Researcher: The binder covers a mostly helical surface on an anti-sigma factor antagonist from Bacteroidota, where hydrophobic side chains lie among polar and charged ones.

The target sequence is: MDYKKEVVDNILNLEISGDLIGENNGPGLVELLNDHINKGITKCIIDISGVRYMNSSGIGVLITILTKLRNKDGEVVLINPSEQVKKLLVITKLNNIFTIYDTKEEAIASLK

The starting 83-residue minibinder is: GVTAEEVVDFISGVLKELIKLMAKNDVDGLIKTLEEYAGIAKSLISAVSDDPVPAFLWNATLDVVKNYMKDSPRVQEFLKKIQ

Structure prediction before any mutation:
């Protein structure tokens, strides 16, 4: 799994690609999040367009990010899920837990 | 009989409650919720074992609790008991 990060207008933007597997990638992403929370950043957009596969631990990482941001009265929004990932989120009812948009523009508007 | 969709609905409801409790650092509430629902979740998953989605969601639920509460010996000891 690879990721890119950028802070724009006090929103952390993460772009994730490859396979999101919690055992291999989770601790690094959680540590990254903690560093930004310490700087006062509590809103996050995660672009998952490059995510081909997630296991249950990988989904757990996303929920951990959500939980940590909500502890600070913040929020996480997912954008650009593939059809396969979108289907997984629907059948698991995680689309009722995560806020998901097809575009970054919608996500920015939702966080204003 | 129970359907896989009904089991997913049940587990996602438990997950939503666990997220609220973890966000508040309510360890007592977290343990009570797991005590009440973990056995039920396992039984329901067994009842629909031909569908992998309920078990997938339950494993994600347990993984998030394990990792988010990694510094709570009470939670970690409790998770060992229900796994």
């Amino acid at each position: 799994m690879d990721y890119k990060k950028e802070v724009v207008d006090n929103i952390l933007n993460l772009e994730i690609s490859g396979d999101l597997i919690g055992e291999n990638n989770g601790p690094g992403l959680v540590e990254l999040l903690n560093d930004h929370i310490n700087k006062g950043i509590t809103k996050c957009i995660i672009d998952i367009s490059g995510v081909r596969y997630m296991n249950s631990s990988g989904i757990g990482v996303l929920i951990t990010i959500l939980t940590k941001l909500r502890n600070k009265d913040g929020e996480v929004v997912l954008i650009n899920p593939s059809e396969q990932v979108k289907k997984l989120l629907v059948i698991t009812k995680l689309n009722n837990i995560f806020t998901i948009y097809d575009t970054k523009e919608e996500a920015i508007a939702s966080l204003k | 009989g129970v359907t896989a969709e009904e089991v997913v609905d049940f587990i996602s409801g438990v997950l939503k409650e666990l997220i609220k409790l973890m966000a508040k650092n309510d360890v007592d509430g977290l343990i009570k919720t797991l005590e009440e629902y973990a056995g039920i979740a396992k039984s329901l998953i067994s009842a629909v074992s031909d569908d992998p989605v309920p078990a997938f969601l339950w494993n994600a639920t347990l993984d998030v609790v394990k990792n988010y509460m990694k510094d709570s010996p009470r939670v970690q000891e409790f998770l060992k008991k229900i796994q």

How do they meet?

Modeller: Binder helix 1 runs past the target's Lys93, Ile97, Ile63 and Arg70, while helix 3 covers the target from Asn55 to Lys68 and around Thr92. All structures and outcomes here are computed predictions, with no experimental check.

Researcher: With the start as our baseline, what does Leu57 to Thr do?

Modeller: Computed binding drops sharply. Leu57, on binder helix 3, rests against the target's Thr92 and Leu94, and with threonine no reliable complex is predicted. A shorter, more polar side chain probably cannot fill that hydrophobic spot.

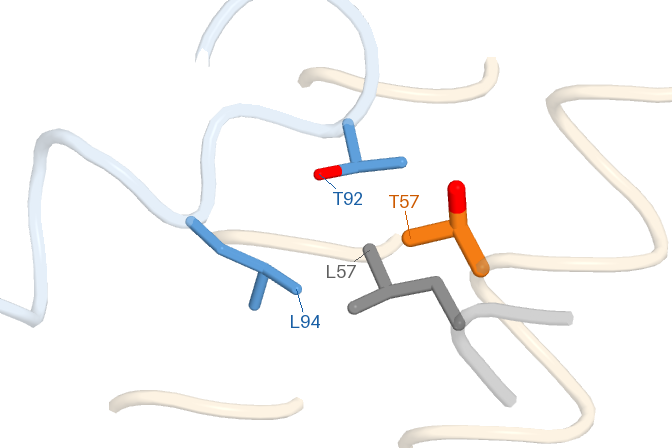
Leu57 to Thr beside target Thr92 and Leu94, with the old side chain gray, the new one orange and target residues blue. The close-ups each come from a single predicted structure, whose polar contacts are dashed; the text goes by what most predictions agree on, which may be fewer bonds.

Researcher: And its neighbour, Phe56 to Arg?

Modeller: This design underperforms badly in silico. The phenylalanine touches the target's Asn55, Ser56, Ile59, Leu88 and Thr92, whereas the arginine design cannot be placed with confidence. The likely cost is burying a charge against the isoleucine and leucine.

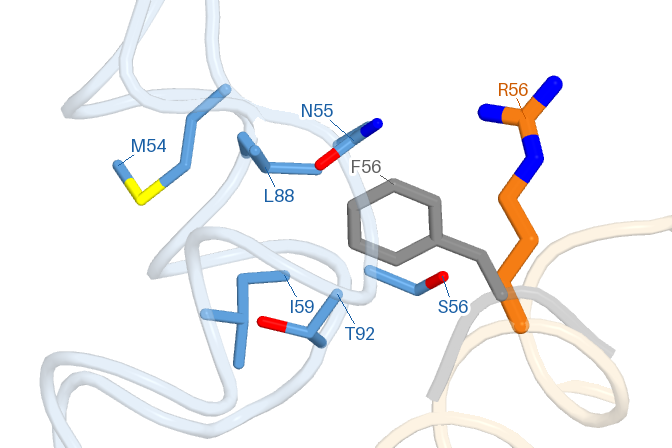
Phe56 to Arg, with target residues including Ser56, Ile59, Leu88 and Thr92.

Researcher: What about Leu15 to Pro together with Phe56 to Leu?

Modeller: Computed binding goes far down. Leu15, in binder helix 1, normally meets the target's Ile63 and Ile97, and there is no dependable new pose to compare. Proline inside a helix tends to break it, but this design alone cannot separate the two substitutions.

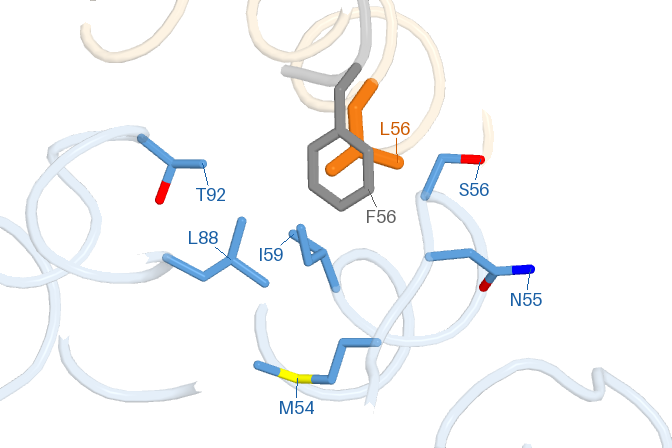
Phe56 to Leu near target Asn55, Ser56, Ile59, Leu88 and Thr92.

Researcher: And Phe56 to Leu together with Asn67 to Phe?

Modeller: That pair outperforms the baseline in silico, and both are carried forward. Leu56 keeps only the target's Ser56 and Ile59 as partners. Further along helix 3, Asn67 has no steady contact, but Phe67 lies on target Ser57, Gly60 and Val61, plausibly because the glycine leaves room for a ring. Binder Asp63 also gains hydrogen bonds to target Ser56 and the backbone of Ser57. Neither substitution earns sole credit, though the result points to proline as the previous design's main problem.

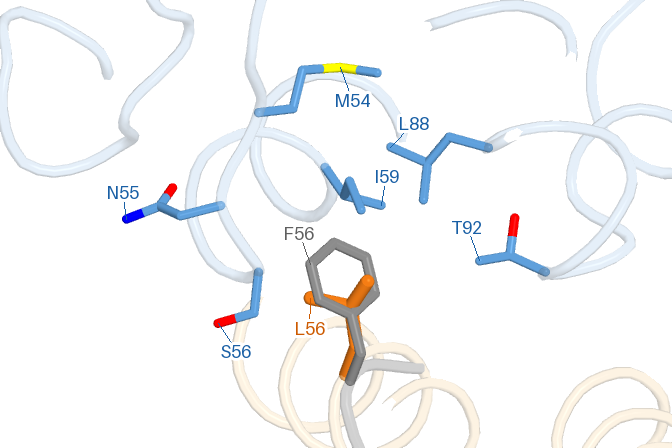
Phe56 to Leu, with target Ser56, Ile59 and Thr92 among the surrounding residues.

Researcher: What happens with Met22 to Asn and Asp63 to Val?

Modeller: Computed binding falls steeply. Met22 in helix 1 grazes target Thr67, and asparagine loses that touch. Val63 sits against target Ser57 and Gly60 but cannot make the aspartate's hydrogen bonds. Binder Leu56 and Phe67 pick up contacts, yet Lys16 parts from target Asn96, and Ala23 from target Arg70 and Asn71. The lost hydrogen bonds may matter, but either substitution could be responsible.

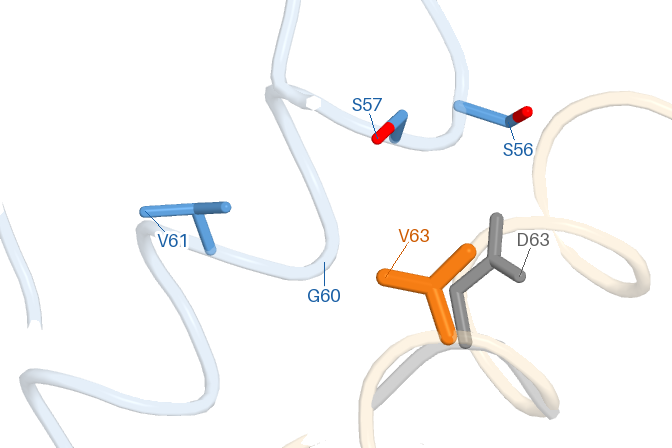
Asp63 to Val beside target Ser56, Ser57, Gly60 and Val61.

Researcher: How does Phe67 to Trp fare?

Modeller: It underperforms the baseline in silico. Tryptophan keeps the target's Ser57 and Val61 and reaches Gly22, but leaves Gly60, and binder Asp63 loses its hydrogen bonds to the target serines. The larger ring seems to fit less neatly and to disturb its neighbour.

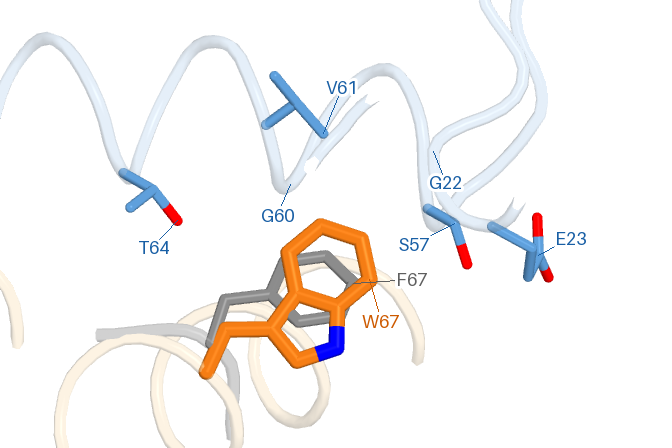
Phe67 to Trp, with target residues including Gly22, Ser57, Gly60 and Val61.

Researcher: What about Val2 to Pro?

Modeller: Computed binding goes up, so Pro2 joins the baseline. The position lies in the loop before binder helix 1, and neither residue steadily touches the target, so the contacts do not explain the gain.

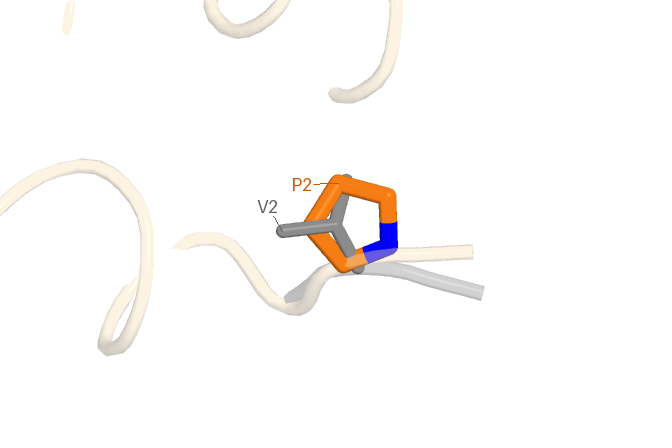
Val2 to Pro, with no target residue near enough to draw.

Researcher: And Leu57 to Tyr?

Modeller: In silico it underperforms by a wide margin. The leucine's fit against target Thr92 and Leu94 gives way to a complex with no trustworthy arrangement. Taken with threonine, this suggests that the site is particular about both size and polarity.

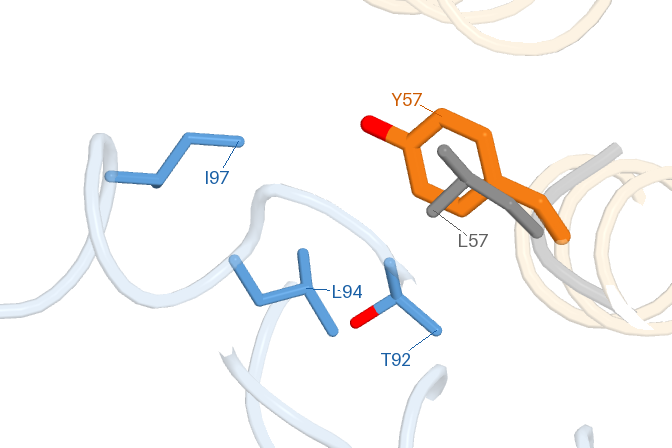
Leu57 to Tyr near target Thr92, Leu94 and Ile97.

Researcher: What does Val64 to Gly do?

Modeller: It outperforms the baseline in silico and is kept. Val64, in helix 3, leans on the target's Ile63 and Thr64, while Gly64 makes a backbone hydrogen bond to that threonine. Binder Phe67 now reaches it too, although Ile19 loses target Ile97. Glycine usually costs helix stability, but removing the side chain may let this helix settle closer.

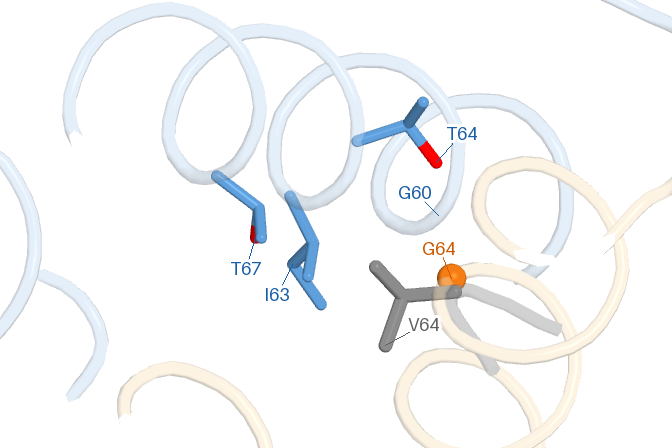
Val64 to Gly opposite target Gly60, Ile63, Thr64 and Thr67.

Researcher: How about Phe78 to Leu?

Modeller: Computed binding is about the same, and the baseline keeps Phe78. This position in binder helix 4 makes no lasting target contact with either side chain.

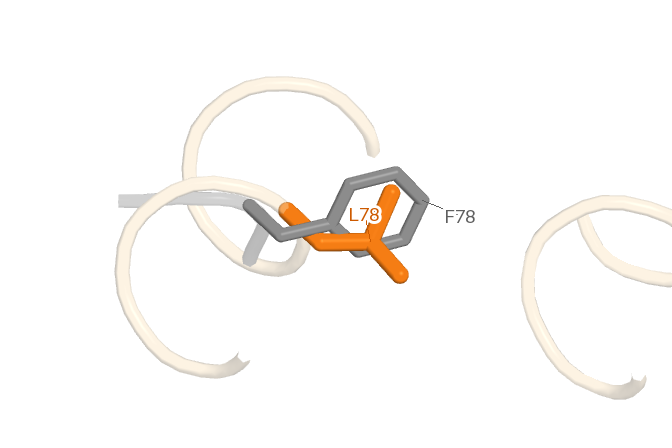
Phe78 to Leu, with no target residue within drawing range.

Researcher: And Leu30 to Val?

Modeller: The design is roughly level with the baseline in silico, so Leu30 stays. It sits in binder helix 2, where neither leucine nor valine engages the target consistently.

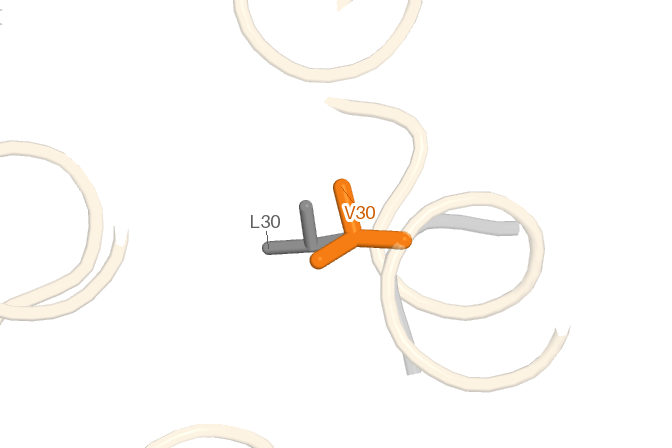
Leu30 to Val, with no target residue close enough to show.

Researcher: What comes of Leu57 to Met with Ala60 to Tyr?

Modeller: There is a large drop in computed binding. Met57 retains the target's Thr92 and Leu94. Tyr60, a turn along helix 3, keeps the alanine's contacts with target Ser56 and Ile59 and also extends to Thr92 and Leu94. Meanwhile binder Leu56 loses its partners, and Asp63 loses its hydrogen bond to the backbone of target Ser57. The tyrosine may crowd out its neighbours, though methionine's share is unknown.

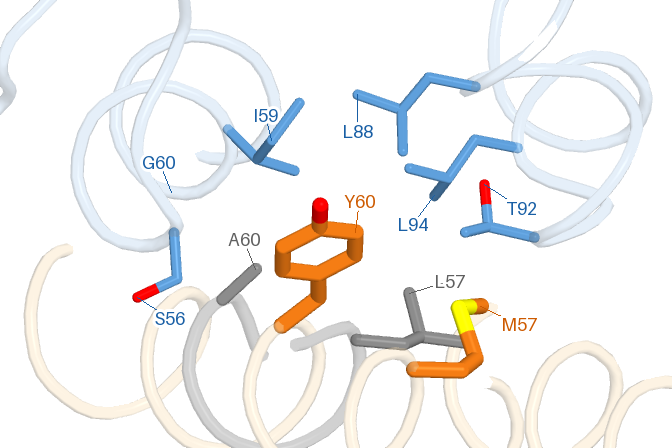
Ala60 to Tyr and Leu57 to Met, with target residues including Ser56, Ile59, Thr92 and Leu94.

Researcher: What about Ile19 to Thr?

Modeller: Computed binding goes down. Ile19 in helix 1 nestles against target Ile63, whereas threonine only brushes that residue and Thr67. The smaller, polar side chain probably gives up useful hydrophobic packing.

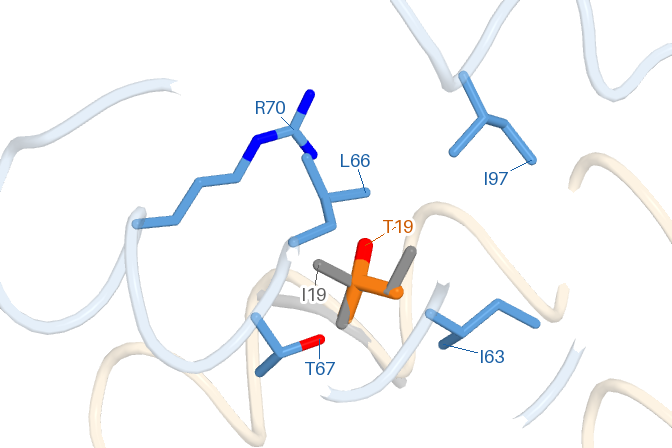
Ile19 to Thr near target Ile63, Leu66, Thr67, Arg70 and Ile97.

Researcher: And Ala4 to Pro?

Modeller: Little changes in silico, and Ala4 remains. Neither residue has a steady target contact. The position is at the beginning of binder helix 1, where proline is generally easier to accommodate than in mid-helix.

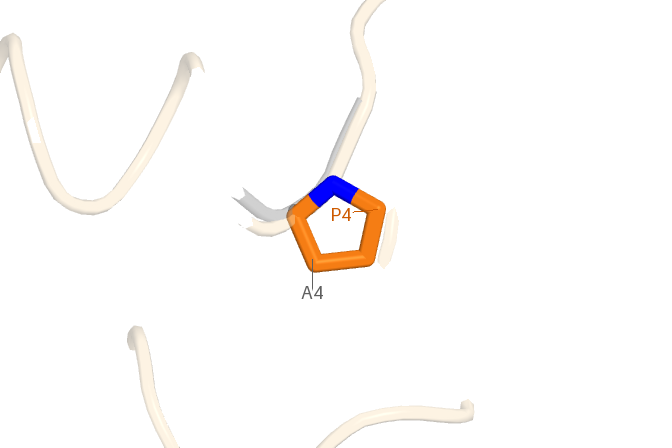
Ala4 to Pro, with no target residue near enough to appear.

Researcher: How does Asp9 to Asn fare?

Modeller: Computed binding holds about steady, leaving the baseline as it is. Asp9 in helix 1 forms a salt bridge with target Lys93, which asparagine scarcely reaches. That bridge appears dispensable, perhaps because binder Glu5 pairs with the same lysine.

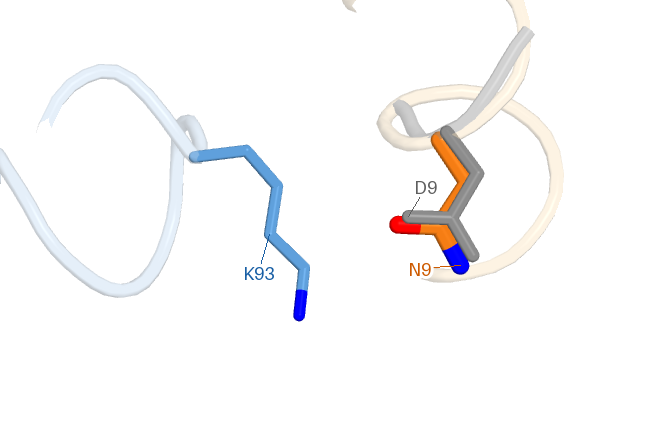
Asp9 to Asn beside target Lys93.

Researcher: And Glu5 to Gln with Leu57 to Lys?

Modeller: The pair underperforms heavily in silico. Gln5 still touches target Lys93, but without the salt bridge. Lys57 contacts target Thr92 and hydrogen bonds to its backbone, but loses Leu94. In helix 1, Ile19 leaves target Ile63, and Ala23 loses target Arg70 and its hydrogen bond to Asn71. A charge at position 57 is a plausible cause, given the other variants there, but its effect is not isolated.

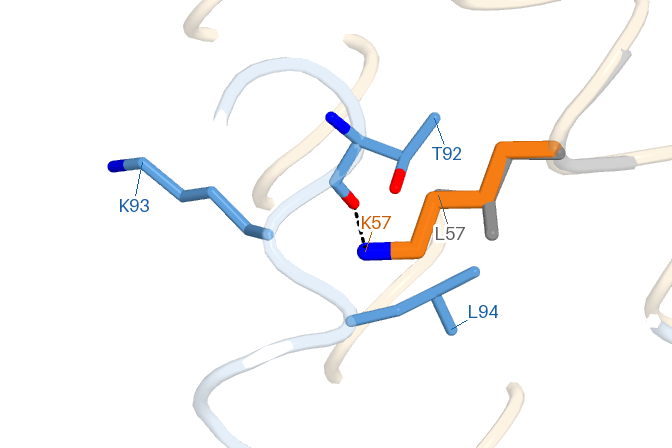
Leu57 to Lys beside target Thr92, Lys93 and Leu94.

Researcher: Which design ranks highest overall?

Modeller: The one combining Val2 to Pro, Phe56 to Leu, Val64 to Gly and Asn67 to Phe. It far outperforms the start in silico, and its interface is predicted with confidence.

Its sequence is: GPTAEEVVDFISGVLKELIKLMAKNDVDGLIKTLEEYAGIAKSLISAVSDDPVPALLWNATLDGVKFYMKDSPRVQEFLKKIQ

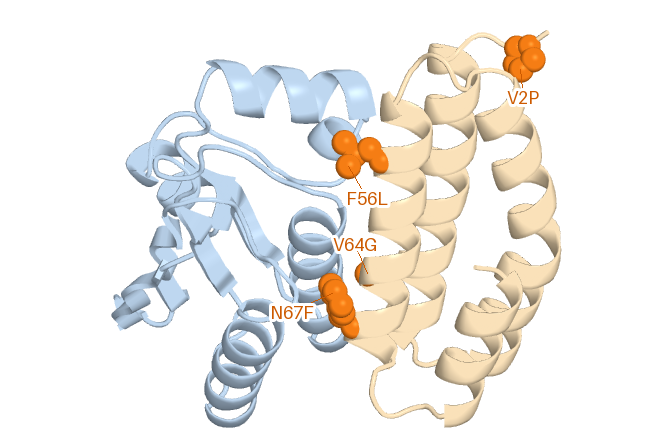
The whole final complex, with the target pale blue, the binder pale orange and side chains that differ from the start as orange spheres.

Researcher: So what does this target want from a binder?

Modeller: The predictions favor closely fitted hydrophobic side chains on helix 3: Leu57 against target Thr92 and Leu94, Leu56 and a small Ala60 against target Ser56 and Ile59, and Phe67 over target Gly60 and Val61. They also favor glycine at 64, beside target Thr64, and the best design has Asp63 hydrogen bonding to the target serines. On helix 1, Leu15 and Ile19 cover target Ile63, while the charge at position 9 seems optional. Pro2 helps for reasons the contacts do not show.

The predictions argue against threonine or tyrosine at binder position 57, arginine at 56, tryptophan at 67 and threonine at 19. Proline at 15, tyrosine at 60, valine at 63 and lysine at 57 also look worth avoiding, though that evidence comes only from paired substitutions.